# Designing a minibinder for a DUF4442 protein

The target is a DUF4442 domain-containing protein, or possibly one domain of it, and the binder has 66 residues.

Target sequence: MSLAPLKKAWAFLSPLPYGKTILSIGIGLFVPYTGTIRPRVLDLQPGYSKVLMRDKRVVRNHLNSVHAIALMNLAELSTGLALNFGLPDDAISILTKLEIEYHKKARGDLIAECSVLDVPKVISERHSFNIQVATRDKQGDIVTTAKAQWLVGPARR

Starting binder: DDDDDEEDEEEEALYRQVAAAFQAARDQGPDSKVTVRFRRTANGKRLPPIEVEFPFELFPGDEYDD

Predicted structure:
């Protein structure tokens, strides 16, 4: 799926007051499953994303910690944004593998920060990208690490 | 323990507000604008709200080829 509309929305909204908040809610309204974690996109650049997930009741498990699957949702979103924001508008991508390790009980607001090196500006054939993301708590401690594999190809034709 | 309910209500109210703004713009057509107002407080005092306006088309929703 191409994220070309997201690039335009980010360019318009991110410099406005509350613009990043509007964009973040917009993502959750148009991709409802993603919206279940109420993500807040703090920064987007080609090959980079920074996403906040607040520790609210909607993302908690029965033990009052952040749900393991919410953390996995966050990892998918952050890796997808970092990669796709750097891809040319005519590229499409599909997640093909997602692995996550849980290192610390997740409590409090969490930030996923993802960097992808060497995102190509031209996609002429299918290519797999292996992307890592770490999610940290307010203390700076890593609560999860995740590995995502994204298959990227040109749009039809 | 009850603070979580207040935070969840505030978050959901914000989502409802933005969702309503998108719906209002959708009802006016694809060339319409979305307007959202944010309440603000500083030093215990309410400030005038900030109004943010943007084209509805920034968020291409469903591609219902009508």
């Amino acid at each position: 799926m191409s994220l070309a509309p997201l690039k335009k929305a980010w360019a318009f909204l991110s410099p406005l007051p509350y613009g990043k908040t509007i964009l973040s809610i917009g993502i959750g309204l148009f991709v409802p499953y993603t919206g279940t974690i109420r993500p807040r996109v703090l920064d987007l650049q080609p090959g980079y994303s920074k996403v906040l997930m607040r520790d609210k009741r909607v993302v908690r498990n029965h033990l009052n910690s952040v749900h393991a699957i919410a953390l996995m949702n966050l990892a998918e979103l952050s890796t997808g944004l970092a990669l796709n924001f750097g891809l040319p508008d005519d590229a499409i991508s599909i997640l093909t593998k997602l692995e996550i390790e849980y290192h610390k009980k997740a409590r409090g607001d969490l930030i996923a920060e993802c960097s992808v090196l060497d995102v190509p500006k031209v996609i002429s054939e299918r290519h797999s990208f292996n992307i890592q993301v770490a999610t940290r708590d307010k203390q700076g401690d890593i609560v999860t690490t995740a590995k995502a594999q994204w298959l990227v190809g040109p749009a039809r034709r | 323990d009850d603070d979580d309910d207040e935070e969840d209500e505030e978050e959901e109210a914000l989502y409802r507000q933005v969702a309503a703004a998108f719906q209002a713009a959708r009802d006016q057509g694809p060339d319409s604008k979305v307007t959202v107002r944010f309440r603000r407080t500083a030093n215990g005092k309410r400030l005038p709200p900030i109004e943010v306006e943007f084209p509805f088309e920034l968020f291409p929703g469903d591609e219902y080829d009508d």

The site is a mostly helical, hydrophobic patch that includes the target's Phe12, Tyr18, Ile22, Ile25 and Phe30, beside the positively charged Arg38, Arg40, Arg54 and Lys56. All structures and binding effects here are computed, not measured. Each trial alters the best binder so far, called the parent.

1. Introduce phenylalanine in place of Glu10 and what you get is an improvement in predicted binding. The glutamate, on the first helix, has no steady partner, whereas the ring rests against target Tyr18 and probably buries more nonpolar surface. This variant becomes the parent.

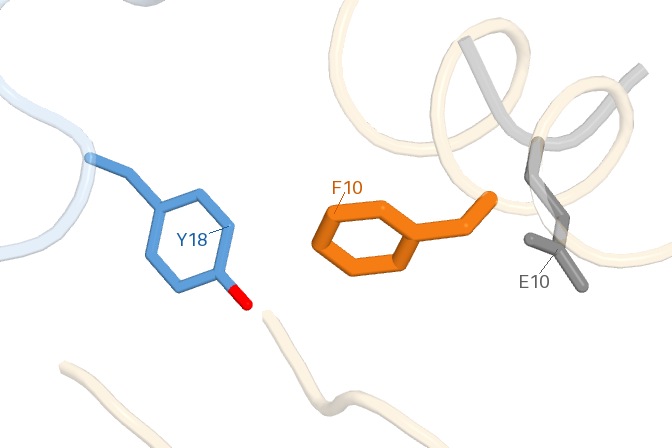
Phenylalanine (orange) in place of Glu10 (gray, overlaid on the new pose), with target Tyr18 (blue). Throughout, dashed lines are the polar contacts of just the one model drawn; only those that persist from model to model count as bonds in the text.

2. By the model's reckoning, the variant with serine for Ala24, threonine for Arg40 and glutamine for Glu53 is a weaker binder than the parent. Loop position 40 still meets target Tyr18, position 53 only grazes the target and position 24 has no lasting contact, so the cause is unclear.

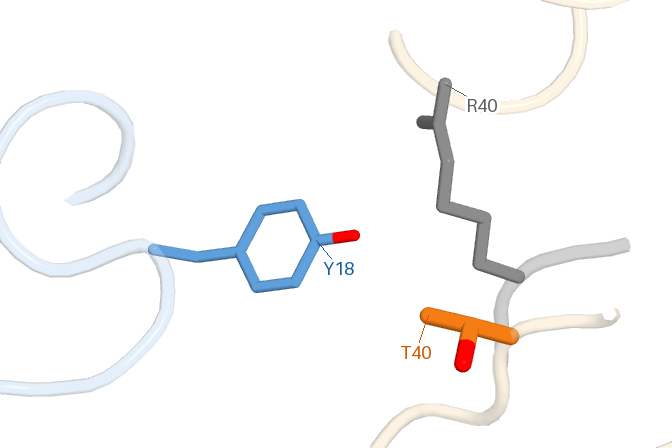
Threonine in place of Arg40, with target Tyr18.

3. With asparagine for Arg40, leucine for Glu53 and tyrosine for Leu58 installed, the binder is predicted to be far inferior. No reliable complex emerges. In the parent, Leu58 on the second helix lies against target Lys8, Ala9 and Phe12. Tyrosine may be too bulky there, though the other changes could contribute.

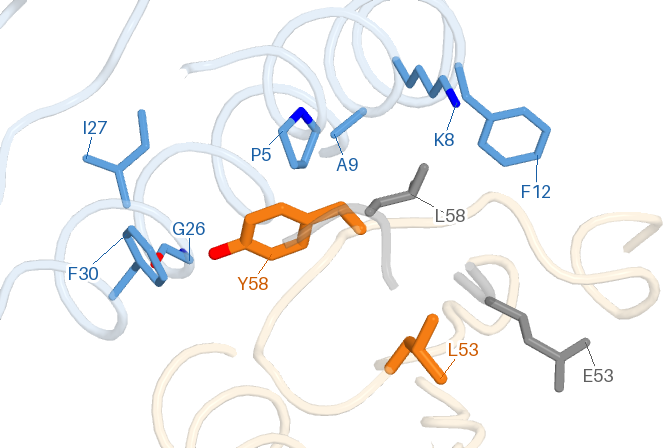
Tyrosine for Leu58 and leucine for Glu53, with target residues including Lys8, Ala9 and Phe12.

4. Introduce glutamate in place of both Ala13 and Ala42, plus valine in place of Pro60, and modelled binding improves. Valine, on the second helix, keeps proline's contact with target Phe30 and drops the one with target Pro5. Neither glutamate finds a steady partner, although negative charge may suit this basic site from a distance. All three changes carry forward, their effects unseparated.

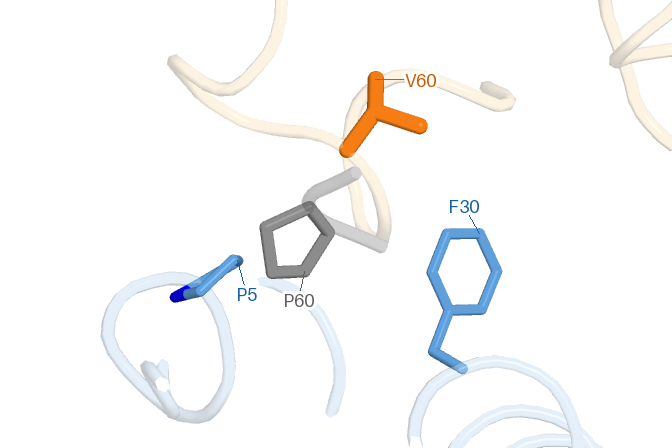
Valine in place of Pro60, with target Pro5 and Phe30.

5. By the model's reckoning, glutamate for Asp8 and alanine for Val18 make a stronger binder than the parent. The contacts don't readily explain it. On the first helix, position 8 loses salt bridges to target Arg54 and Lys56, while position 18 keeps target Ile25 but leaves target Ile22, which binder Val36 now touches. Both changes are kept.

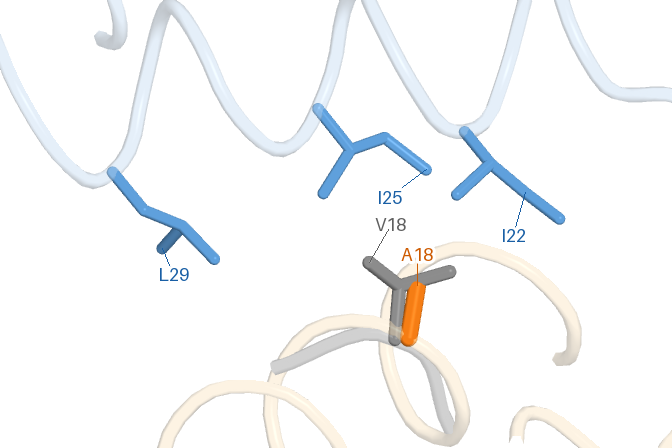
Alanine in place of Val18, with target Ile22, Ile25 and Leu29.

6. With tryptophan for Glu11, glutamine for Phe22 and valine for Leu58, expect a far inferior binder. The model cannot place it with confidence. The parent's Glu11 pairs with target Arg40 and Arg54, and its Phe22 covers target Ile22, Gly26, Leu29 and Phe30, so the first helix plausibly loses both a charged and a hydrophobic anchor.

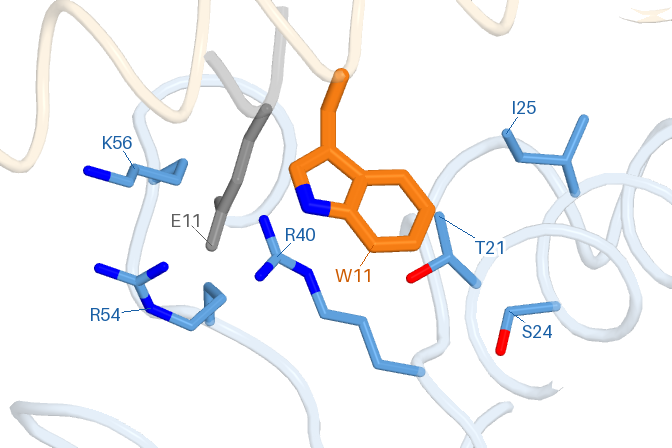
Tryptophan in place of Glu11, with target residues including Arg40, Arg54 and Lys56.

7. Introduce leucine in place of both Tyr15 and Ala19, plus isoleucine in place of Leu58, and predicted binding declines. Position 15 keeps target Ile25 and Arg38, position 19 switches from target Leu29 to Ile25, and position 58 adds target Leu13. Binder Phe22 loses target Phe30, suggesting that the reshaped surface fits less snugly.

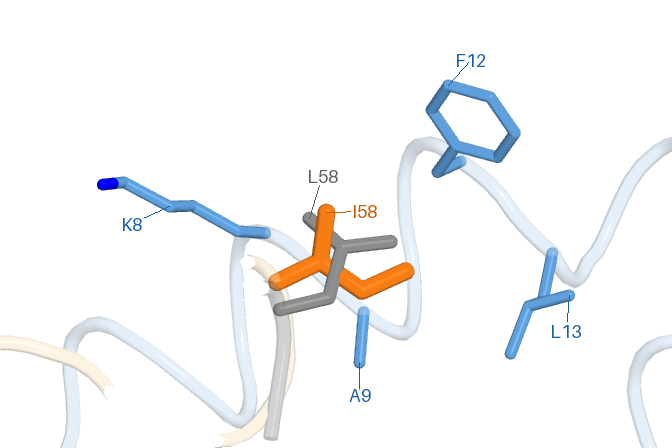
Isoleucine in place of Leu58, with target Lys8, Ala9, Phe12 and Leu13.

8. The model rates the variant with tyrosine for Phe10, glutamine for Ile50 and alanine for Val60 a much weaker binder than the parent. Positions 10 and 60 keep their partners, but position 50, on the second strand, lets go of target Tyr18. Binder Ala19, Phe22 and Val52 also shed hydrophobic contacts, so the packing may loosen broadly.

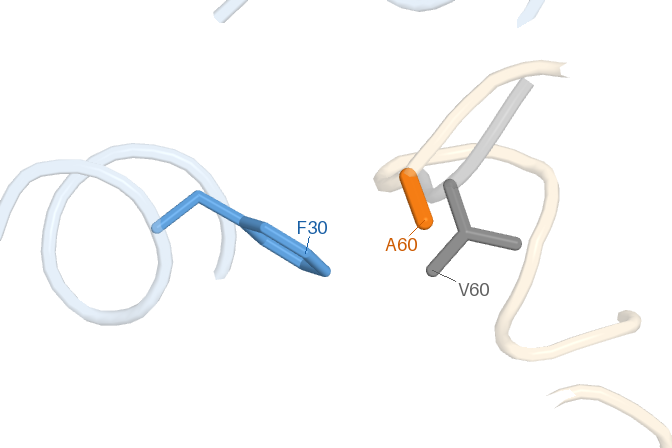
Alanine in place of Val60, with target Phe30.

9. With lysine installed in place of Glu57, the binder is predicted to be about equivalent. Neither side chain engages the target steadily from this spot on the second helix, which probably explains why reversing the charge matters little. The parent stays.

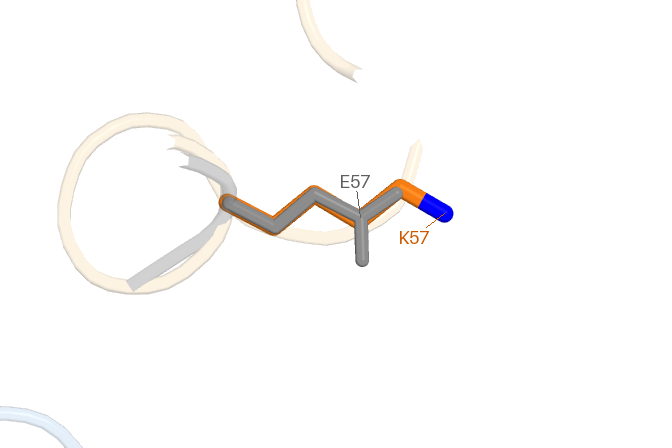
Lysine in place of Glu57, with no target residue near enough to draw.

10. Introduce isoleucine in place of the binder's Arg40 and you get a decline in computed binding. Isoleucine settles against target Tyr18, which arginine only brushes, but binder Ile50 loses its hold on that ring. The new contact may displace a more useful one.

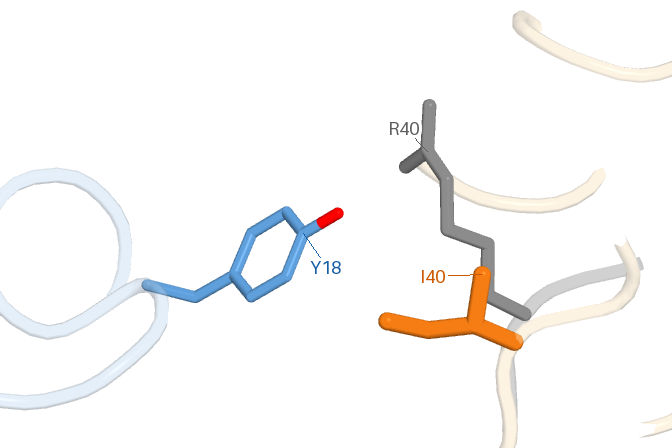
Isoleucine in place of Arg40, with target Tyr18.

11. By the model's reckoning, leucine for Phe10 with lysine for both Tyr15 and Val52 gives a far weaker binder. Its placement is uncertain. In the parent, Tyr15 lies against target Ile25 and Arg38, and Val52 against target Leu16 and Ile22. Lysines would probably bury charge among nonpolar groups, one of them beside a like-charged arginine.

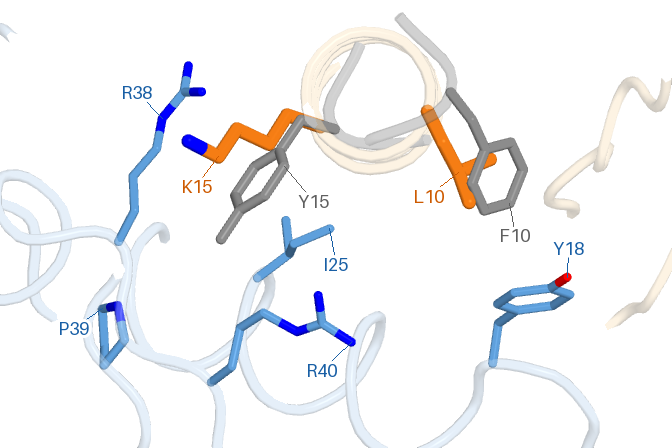
Lysine for Tyr15 and leucine for Phe10, overlaid on the parent's pose, with target residues including Tyr18, Ile25 and Arg38.

12. With isoleucine in place of Phe10, the binder is expected to prove inferior. Both side chains reach target Tyr18, so the difference may lie in shape: a flat ring can offer tyrosine a broader face than a branched chain can.

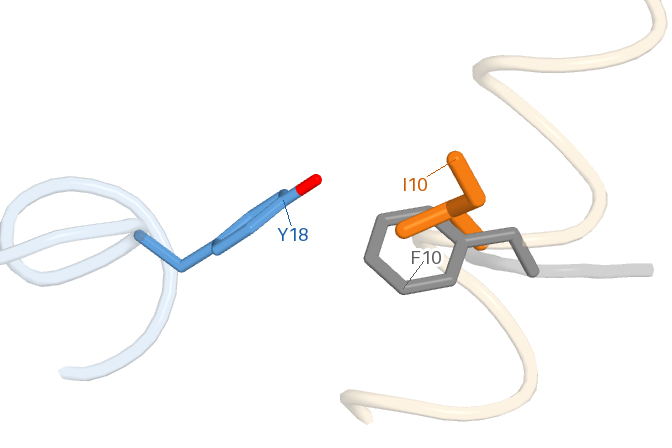
Isoleucine in place of Phe10, with target Tyr18.

13. Introduce alanine for Val52 and phenylalanine for Leu58 and predicted binding falls sharply. Alanine, on the second strand, hardly reaches target Leu16 and Ile22, which valine covers. Phenylalanine keeps leucine's partners, but binder Pro55 loses target Phe12. A gap at one position, crowding at the other, or both could be responsible.

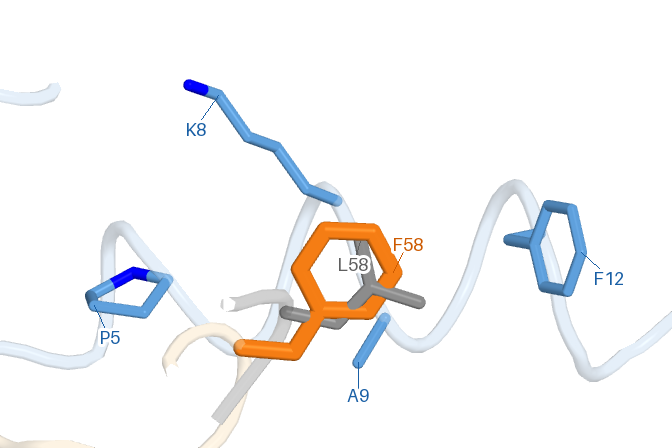
Phenylalanine in place of Leu58, with target Pro5, Lys8, Ala9 and Phe12.

14. As modelled, the variant with tryptophan for Phe10 and aspartate for Glu12 is a weaker binder than the parent. Tryptophan still meets target Tyr18, and aspartate keeps the salt bridge to target Arg38 while adding one to target Lys56. These contacts leave the decline unexplained.

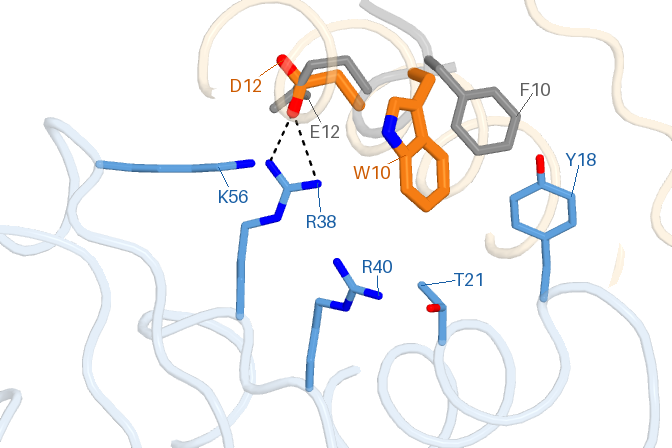
Aspartate for Glu12 and tryptophan for Phe10, with target residues including Tyr18, Arg38 and Lys56.

15. With phenylalanine installed in place of Leu14, the binder is predicted to be far inferior. Leucine, on the first helix, sits against target Tyr18 and Thr21. The ring trades Thr21 for target Ile22, and binder Val52 loses target Leu16, suggesting that the added bulk disturbs nearby packing.

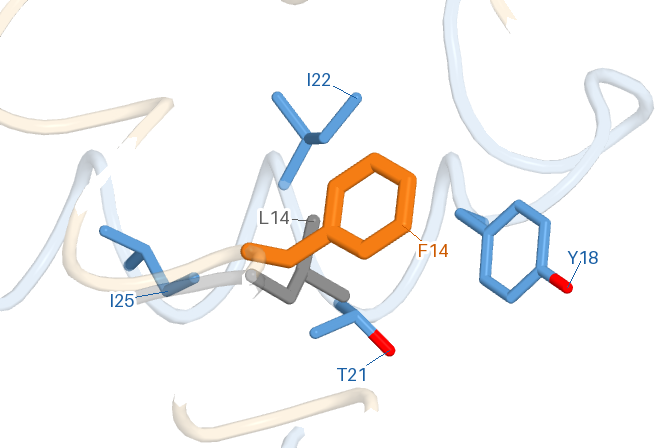
Phenylalanine in place of Leu14, with target Tyr18, Thr21, Ile22 and Ile25.

16. Introduce serine for Phe22 and leucine for Phe54 and what you get is a steep decline in computed binding. There is no trustworthy pose to inspect. Serine removes a broad nonpolar surface from the first helix, while leucine replaces the second-strand ring that covers target Phe12, Leu13 and Ile22. Either loss could matter.

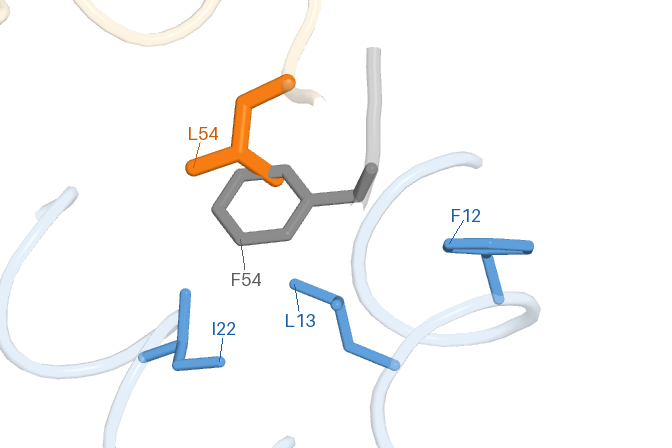
Leucine in place of Phe54, with target Phe12, Leu13 and Ile22.

17. By the model's reckoning, lysine in place of both Glu11 and Phe22 makes a much weaker binder. No convincing arrangement is found. In the parent's pose, one lysine would face target Arg40 and Arg54, likely turning attraction into repulsion, and the other would bring charge onto the hydrophobic patch.

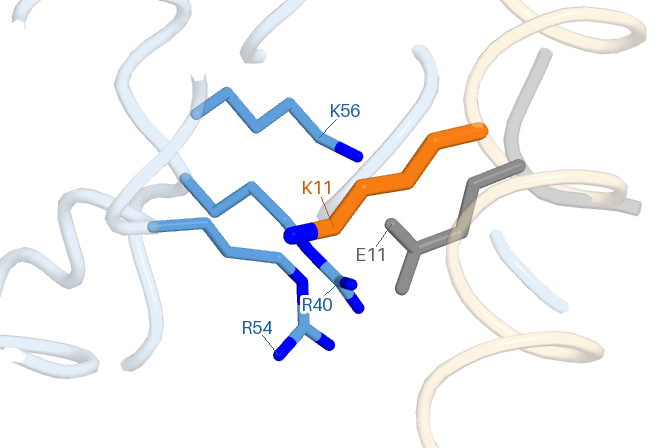
Lysine in place of Glu11, overlaid on the parent's pose, with target Arg40, Arg54 and Lys56.

The best design comes from trial 5 and carries Glu8, Phe10, Glu13, Ala18, Glu42 and Val60. It is predicted to bind far better than the start, with a confidently modelled interface.

Final binder: DDDDDEEEEFEEELYRQAAAAFQAARDQGPDSKVTVRFRRTENGKRLPPIEVEFPFELFVGDEYDD

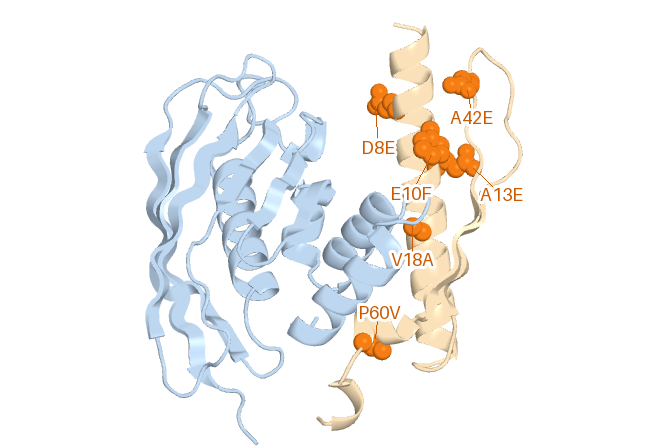
The final complex, with the target pale blue, the binder pale orange and the changed side chains as orange spheres.

The predictions favor a closely fitted hydrophobic face with an acidic edge. Single changes give the clearest guidance, all around target Tyr18: the binder does better with phenylalanine than glutamate or isoleucine at 10, leucine than phenylalanine at 14, and arginine than isoleucine at 40.

Combined changes suggest, less directly, keeping the binder's aromatic Tyr15, Phe22 and Phe54 and aliphatic Ile50, Val52 and Leu58 against the target's helices. Binder Phe59 also packs widely, though it is untested. At the edge, the models favor acidic side chains at 11, facing target Arg40 and Arg54, and at 12, facing target Arg38. They argue against polar groups in the hydrophobic face, positive charge beside those arginines, and extra bulk where leucine already fits.